The starting design is a helical minibinder of 93 residues, set against a largely acidic surface of a DUF1059 domain-containing protein from a Candidatus Magasanikbacteria bacterium.

Target: MYHLSCKDVSGLSCPYKTDGDSEIEVIDDVKDHVFTKHEDHINTMMDDEEMTEDDLEDKMQMMITMS

Starting design: SVEERVAREVREKLEEMIEIFEEYGLSEKIERRLRELAREIRAERSILAEALFMAKLALKHMMRSPNVSEEAKRLFEEIYEEMFEIIMAYLAQ

Predicted starting complex, target first:
Amino acid sequence: MYHLSCKDVSGLSCPYKTDGDSEIEVIDDVKDHVFTKHEDHINTMMDDEEMTEDDLEDKMQMMITMS
Amino acid sequence: SVEERVAREVREKLEEMIEIFEEYGLSEKIERRLRELAREIRAERSILAEALFMAKLALKHMMRSPNVSEEAKRLFEEIYEEMFEIIMAYLAQ
């Protein structure tokens, strides 16, 4: 079971997290969440760190935990 | 403690990567972020994962640039892989 949290990706004090059977599933879920609920923040973060969307997905993958 | 050792070893790898990265002036933003991480590094999962992410981003910038020597690319990647192994071994316990 894979787990991913908004807080670990965005740095915000957001309690959103998801669990899933695959890495792609949890990445897509949290990605939809941050671009829906935190669009201005995530775009600013990506510009400040010179990240592409592919880089954001790499970050998400590194923040996944398994149980 | 294991936590203190891991934090020290990761900090040392970040500092080695910063020295190589700054020689080429590829990104002041990434340099700044790497220095911040090196100062704040501790044996906490999200901080260690952030260090891996930022080091990988720096490596991508190195690999893309035609002005970075093959030796610098290889050395940077080797340091990254060493840091990756330290962090993954710690997180797997």

Every structure and outcome here reflects a prediction model's view, not a laboratory measurement. Target residues are always identified as such; all others belong to the binder.

The binder's third helix makes most of the interface. F53 lies against target M51, D55, K59 and M62, R45 rests on target T65, and K60 forms salt bridges with target D55 and D58. Loop residue S27, with K29 and R33 of the second helix, engages the acidic run from target D47 to E50.

The mutant S65D leaves the prediction essentially unchanged. Neither serine nor aspartate at this loop position keeps a steady contact with the target, and the starting design remains the running best.

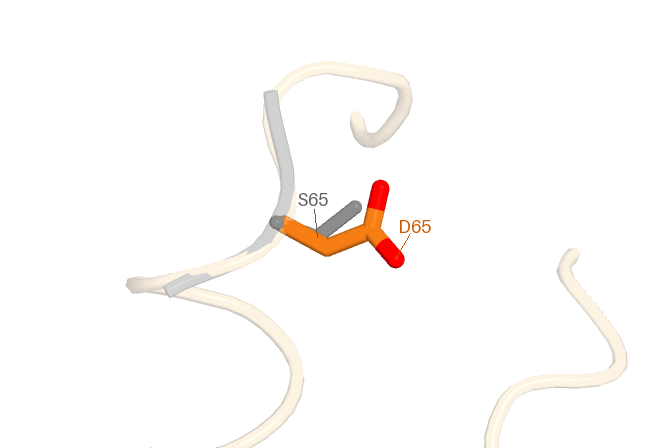
S65D, with no target residue near enough to draw; close-ups show old side chains in gray, new ones in orange and target residues in blue. Throughout, dashed lines are the polar contacts of just the one model drawn; the text counts only contacts that most of the models share.

I30T+E50Q is disfavored by the calculation. In the third helix, E50 pairs with target K59 but sits near the like charge of target E49, whereas Q50 lies against target M63. Position 30, in the second helix, only grazes the target before and after. Nearby, K29 trades its backbone hydrogen bond with target D47 for a salt bridge to target D48, and K56 replaces K60 as the partner of target D58. Neither mutation can be blamed alone.

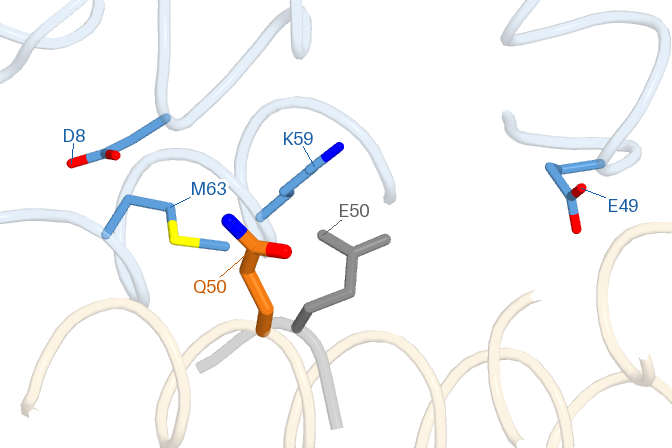
E50Q beside target D8, E49, K59 and M63.

K29Y is predicted to bind more weakly. The lysine donates a hydrogen bond to the backbone of target D47 and leans on target D48 and E50; with tyrosine, the binder cannot be placed reliably. A flexible cation probably suits this acidic patch better than a neutral ring.

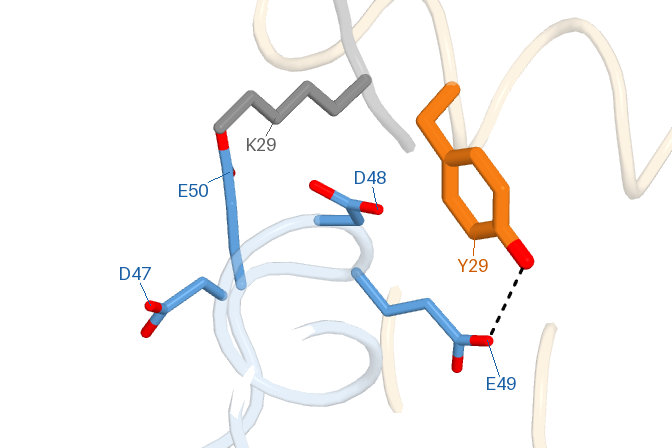
K29Y with target D47, D48, E49 and E50.

With S27T+R45K, the modelled interface deteriorates sharply. S27 hydrogen-bonds to target E50 and R45 touches target T65, but the mutant has no dependable binding geometry. Both changes look conservative, though one adds a branching methyl and the other removes the guanidinium group.

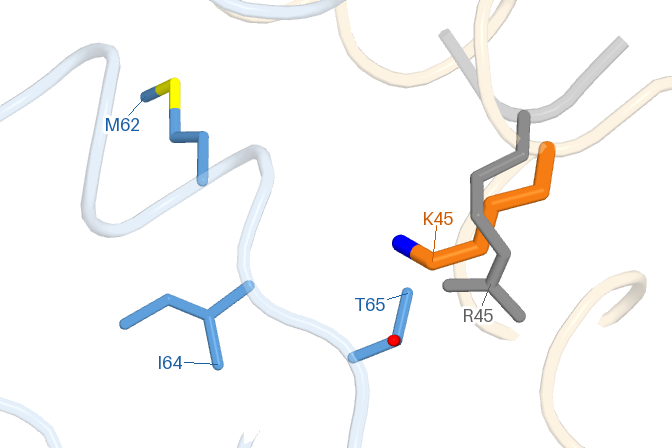
R45K near target M62, I64 and T65.

E50Q+R64K is favored by the calculation and becomes the running best. Q50 again gives up the salt bridge with target K59, escapes the repulsion of target E49 and meets target M63. R45 gains a hydrogen bond to the backbone of target M63, and M54 reaches target E49. Position 64, in the third helix, has no steady contact as either residue. Glutamine is thus the likelier contributor, but it is not isolated, and it fares differently alongside I30T.

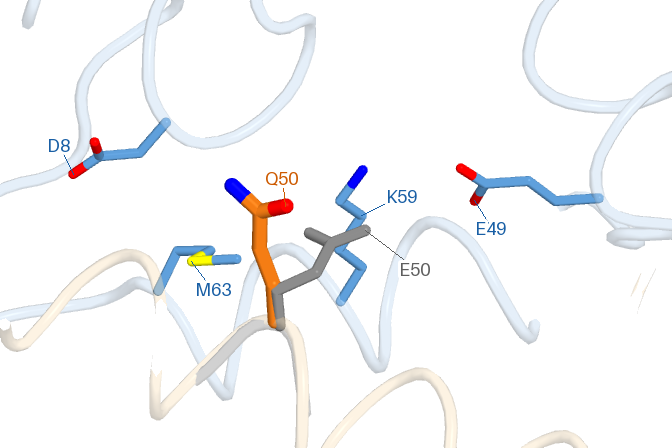
E50Q among target D8, E49, K59 and M63.

R45I is expected to be a much weaker binder. In the running best, R45 forms a salt bridge with target D8 besides its contacts with target M63 and T65. Isoleucine offers neither charge nor a side-chain hydrogen bond, which may explain why the complex becomes uncertain.

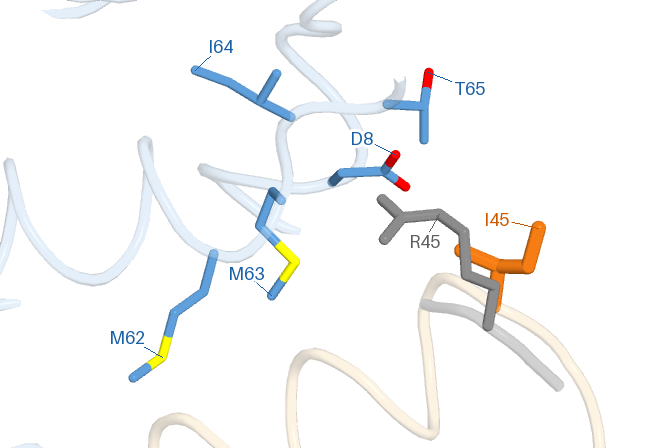
R45I facing target D8, M62, M63, I64 and T65.

The calculation strongly disfavors K29L+R45K. K29, which here also forms a salt bridge with target D47, loses its charge, and no convincing complex emerges. Lysine at 45 stays positive but may not reproduce arginine's hold on both target D8 and M63; its share of the loss is unknown.

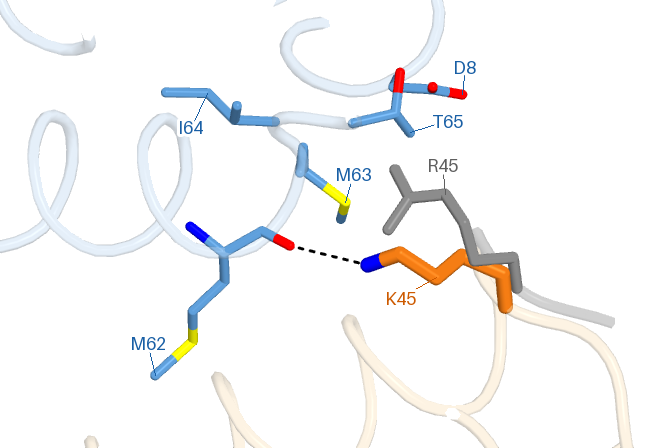
R45K with target D8, M62, M63, I64 and T65.

S27N+L57K is far inferior by the score. It replaces the hydroxyl bonded to target E50 and the third-helix leucine resting on target D55, leaving the binder's placement unresolved. Adding a positive charge near an acid is evidently no guarantee of improvement.

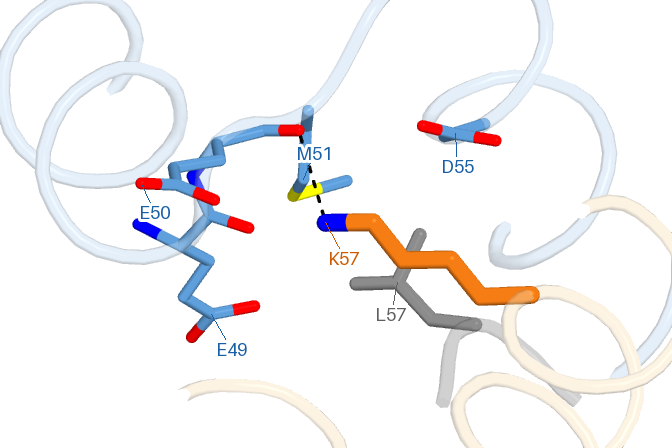
L57K beside target E49, E50, M51 and D55.

For R45F+A49H, the modelled interface deteriorates. F45 touches target D8 and T65 without arginine's salt bridge or hydrogen bond. One helical turn along, H49 extends alanine's contact with target M63 to target M62, while Q50 and K56 lose their respective contacts with those methionines. The added bulk seems a poor exchange for polar bonds.

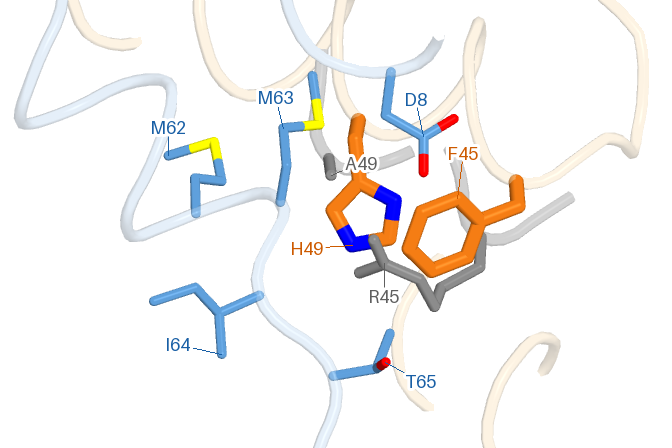
R45F+A49H against target D8, M62, M63, I64 and T65.

F53L is predicted to bind far more weakly. At the center of the interface, F53 spans target M51, D55, D58, K59 and M62, and leucine yields no trustworthy arrangement. Hydrophobicity alone appears insufficient: a broad ring can cover methionines and the aliphatic parts of charged side chains together.

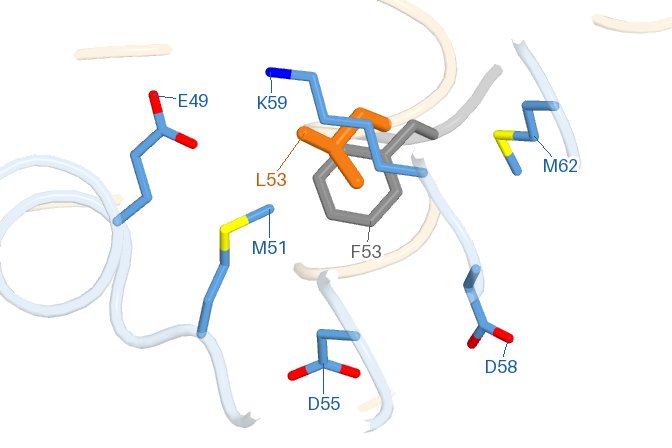
F53L amid target E49, M51, D55, D58, K59 and M62.

F53Y+L57F is inferior by the score. Y53 keeps target M51, K59 and M62 but exchanges target D55 and D58 for target M63, while F57 adds target M51 to leucine's contact with target D55. E44 and S46 reach target K7, yet R45 loses target M63 and T65, and Q50 also leaves that methionine. The larger side chains may shift how the helix sits.

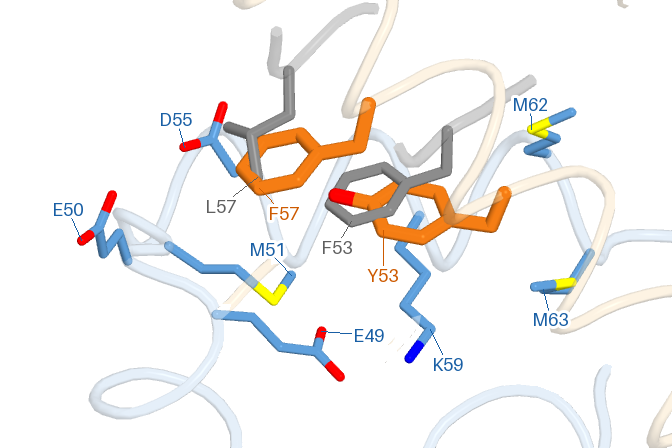
F53Y+L57F with target M51, D55, K59, M62 and M63 among the residues drawn.

K29Y+S46Y is heavily disfavored by the calculation. It removes the lysine paired with target D47 and a third-helix serine hydrogen-bonded to target D8, and the binding mode becomes doubtful. K29Y is unfavorable alone in the starting design; a bulky residue at 46 may add to the cost.

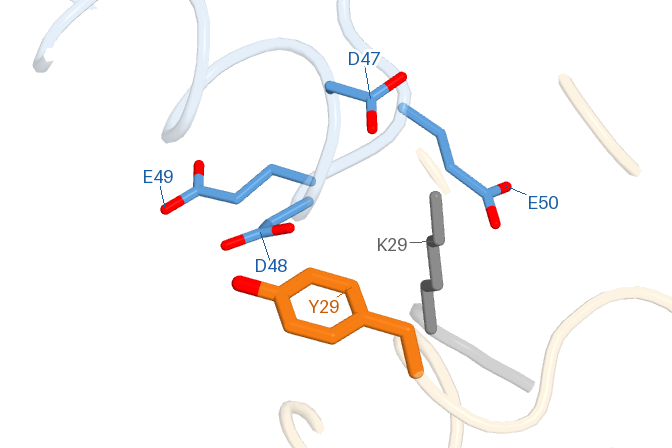
K29Y alongside target D47, D48, E49 and E50.

S46A+Q50D is predicted to bind more tightly and is carried forward. A46 gives up the hydrogen bond and only brushes target D8 and M63. D50 restores the salt bridge with target K59 while staying against target M63. Being shorter than the original glutamate, aspartate plausibly reaches the lysine without approaching target E49, although the two mutations are not separated.

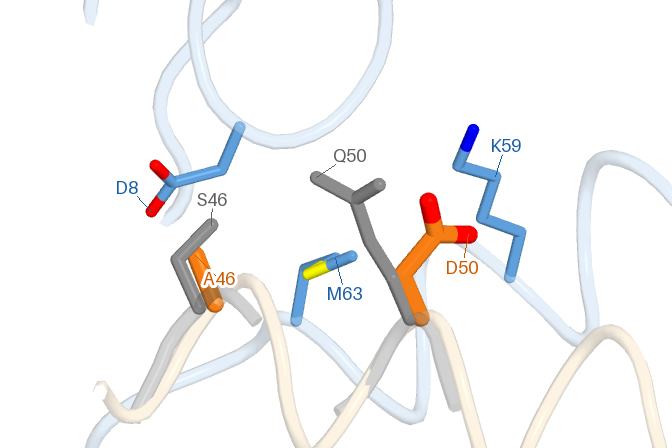
S46A+Q50D near target D8, K59 and M63.

Much weaker binding is expected of I30H+R45V. I30 only skims target E49 and E50, whereas R45 holds target D8, M63 and T65. The mutant cannot be positioned with confidence, echoing the similarly branched R45I, though the histidine may contribute.

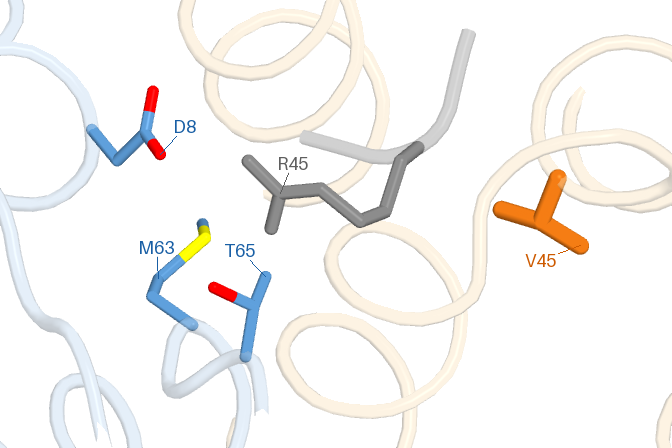
R45V, with the mutant laid onto the earlier design's pose, beside target D8, M63 and T65.

With M63E, the modelled interface improves, giving a new running best. This third-helix position of the binder has no steady target contact as methionine or glutamate. L52 newly meets target M62, but the contacts do not explain how the mutation acts.

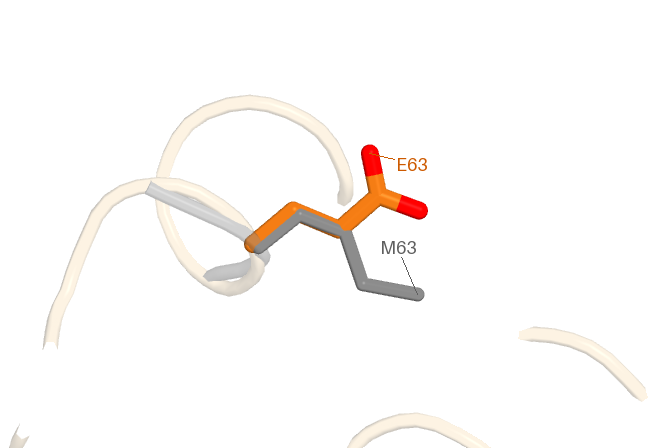
The binder's M63E, with no target residue close enough to show.

R33L+A46D is predicted to bind much more weakly. L33 still touches target E49 but cannot form arginine's salt bridge, and D46 puts a negative charge beside target D8, where alanine simply rests. K29 loses its bonds to target D47, and D50 its bridge to target K59. Both mutations make the binder more negative opposite acids, a likely source of the loss.

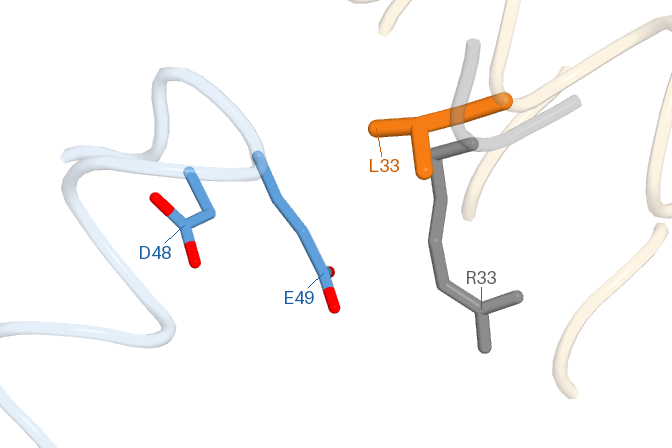
R33L next to target D48 and E49.

R45H is expected to be a weaker binder. Histidine lies against target M63 and T65 but lacks the backbone hydrogen bond and the salt bridge to target D8. Like phenylalanine, it preserves some packing, which apparently cannot replace arginine's reach and charge.

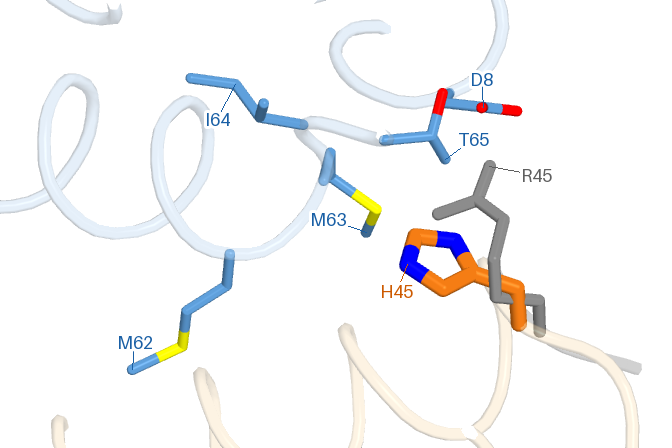
R45H with target D8, M62, M63, I64 and T65.

The calculation is about indifferent to L91N, which is not kept. This fourth-helix position has no lasting target contact either way. L52 loses its contact with target M62, suggesting that this contact matters little by itself.

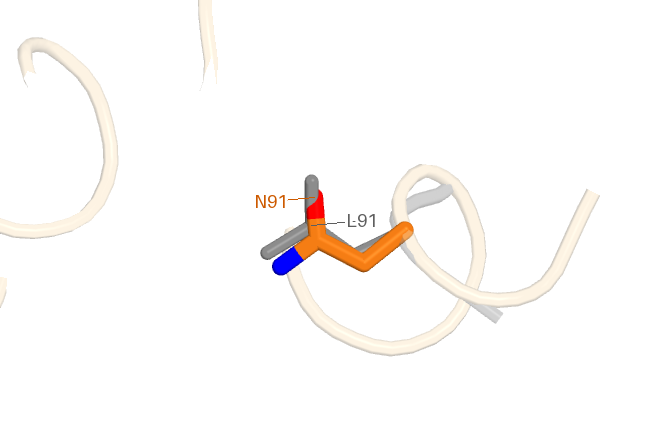
L91N, too far from the target for any of its residues to be drawn.

L57Y+H61Y is greatly inferior by the score. In the third helix, L57 rests on target D55 and H61 hydrogen-bonds to target E50. The mutant has no well-defined fit, perhaps because tyrosines on successive turns crowd this surface.

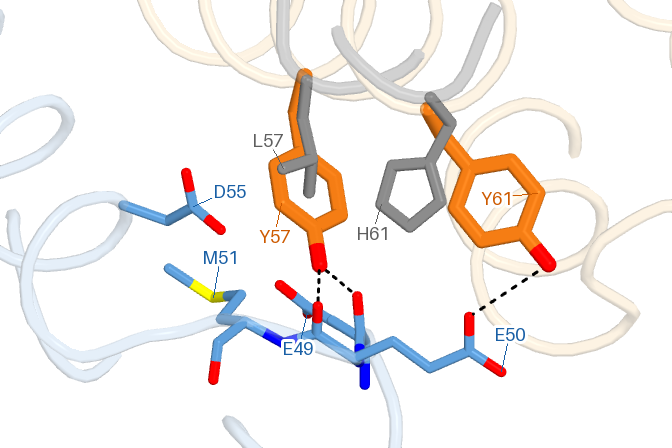
L57Y+H61Y opposite target E49, E50, M51 and D55.

The best design overall carries S46A+E50D+M63E+R64K relative to the start. It is predicted to bind far more tightly, and its interface is modelled with confidence.

Final design: SVEERVAREVREKLEEMIEIFEEYGLSEKIERRLRELAREIRAERAILADALFMAKLALKHMEKSPNVSEEAKRLFEEIYEEMFEIIMAYLAQ

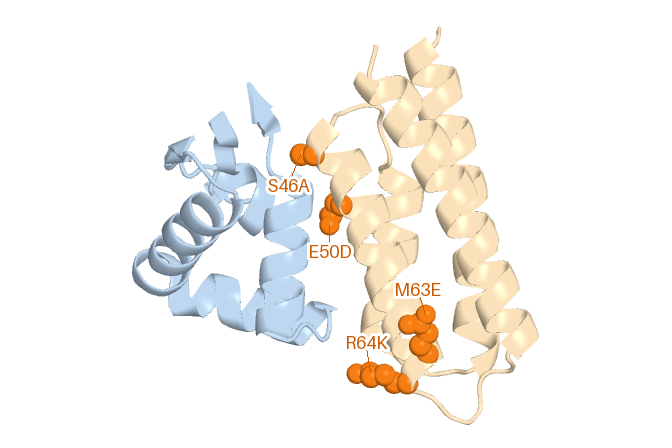
The final complex, with the target in pale blue, the binder in pale orange and side chains that differ from the start as orange spheres.

The predictions favor a binder with an aromatic center flanked by positive charges. Single mutations give the clearest support to phenylalanine at 53 over target M51 and M62, arginine at 45 linking target D8 to the backbone of target M63, and lysine at 29 beside target D47. Paired mutations suggest keeping arginine at 33 for target E49, serine at 27 and histidine at 61 for target E50, leucine at 57, and small neutral residues at 46 and 49. A short acid at 50 suits target K59, while K60, never mutated, pairs with target D55 and D58. Glutamate at 63 is favored for reasons the contacts leave open. The predictions argue against replacing the anchoring cations, shrinking the central ring, adding bulk along the third helix's contact face, or placing an acid beside target D8.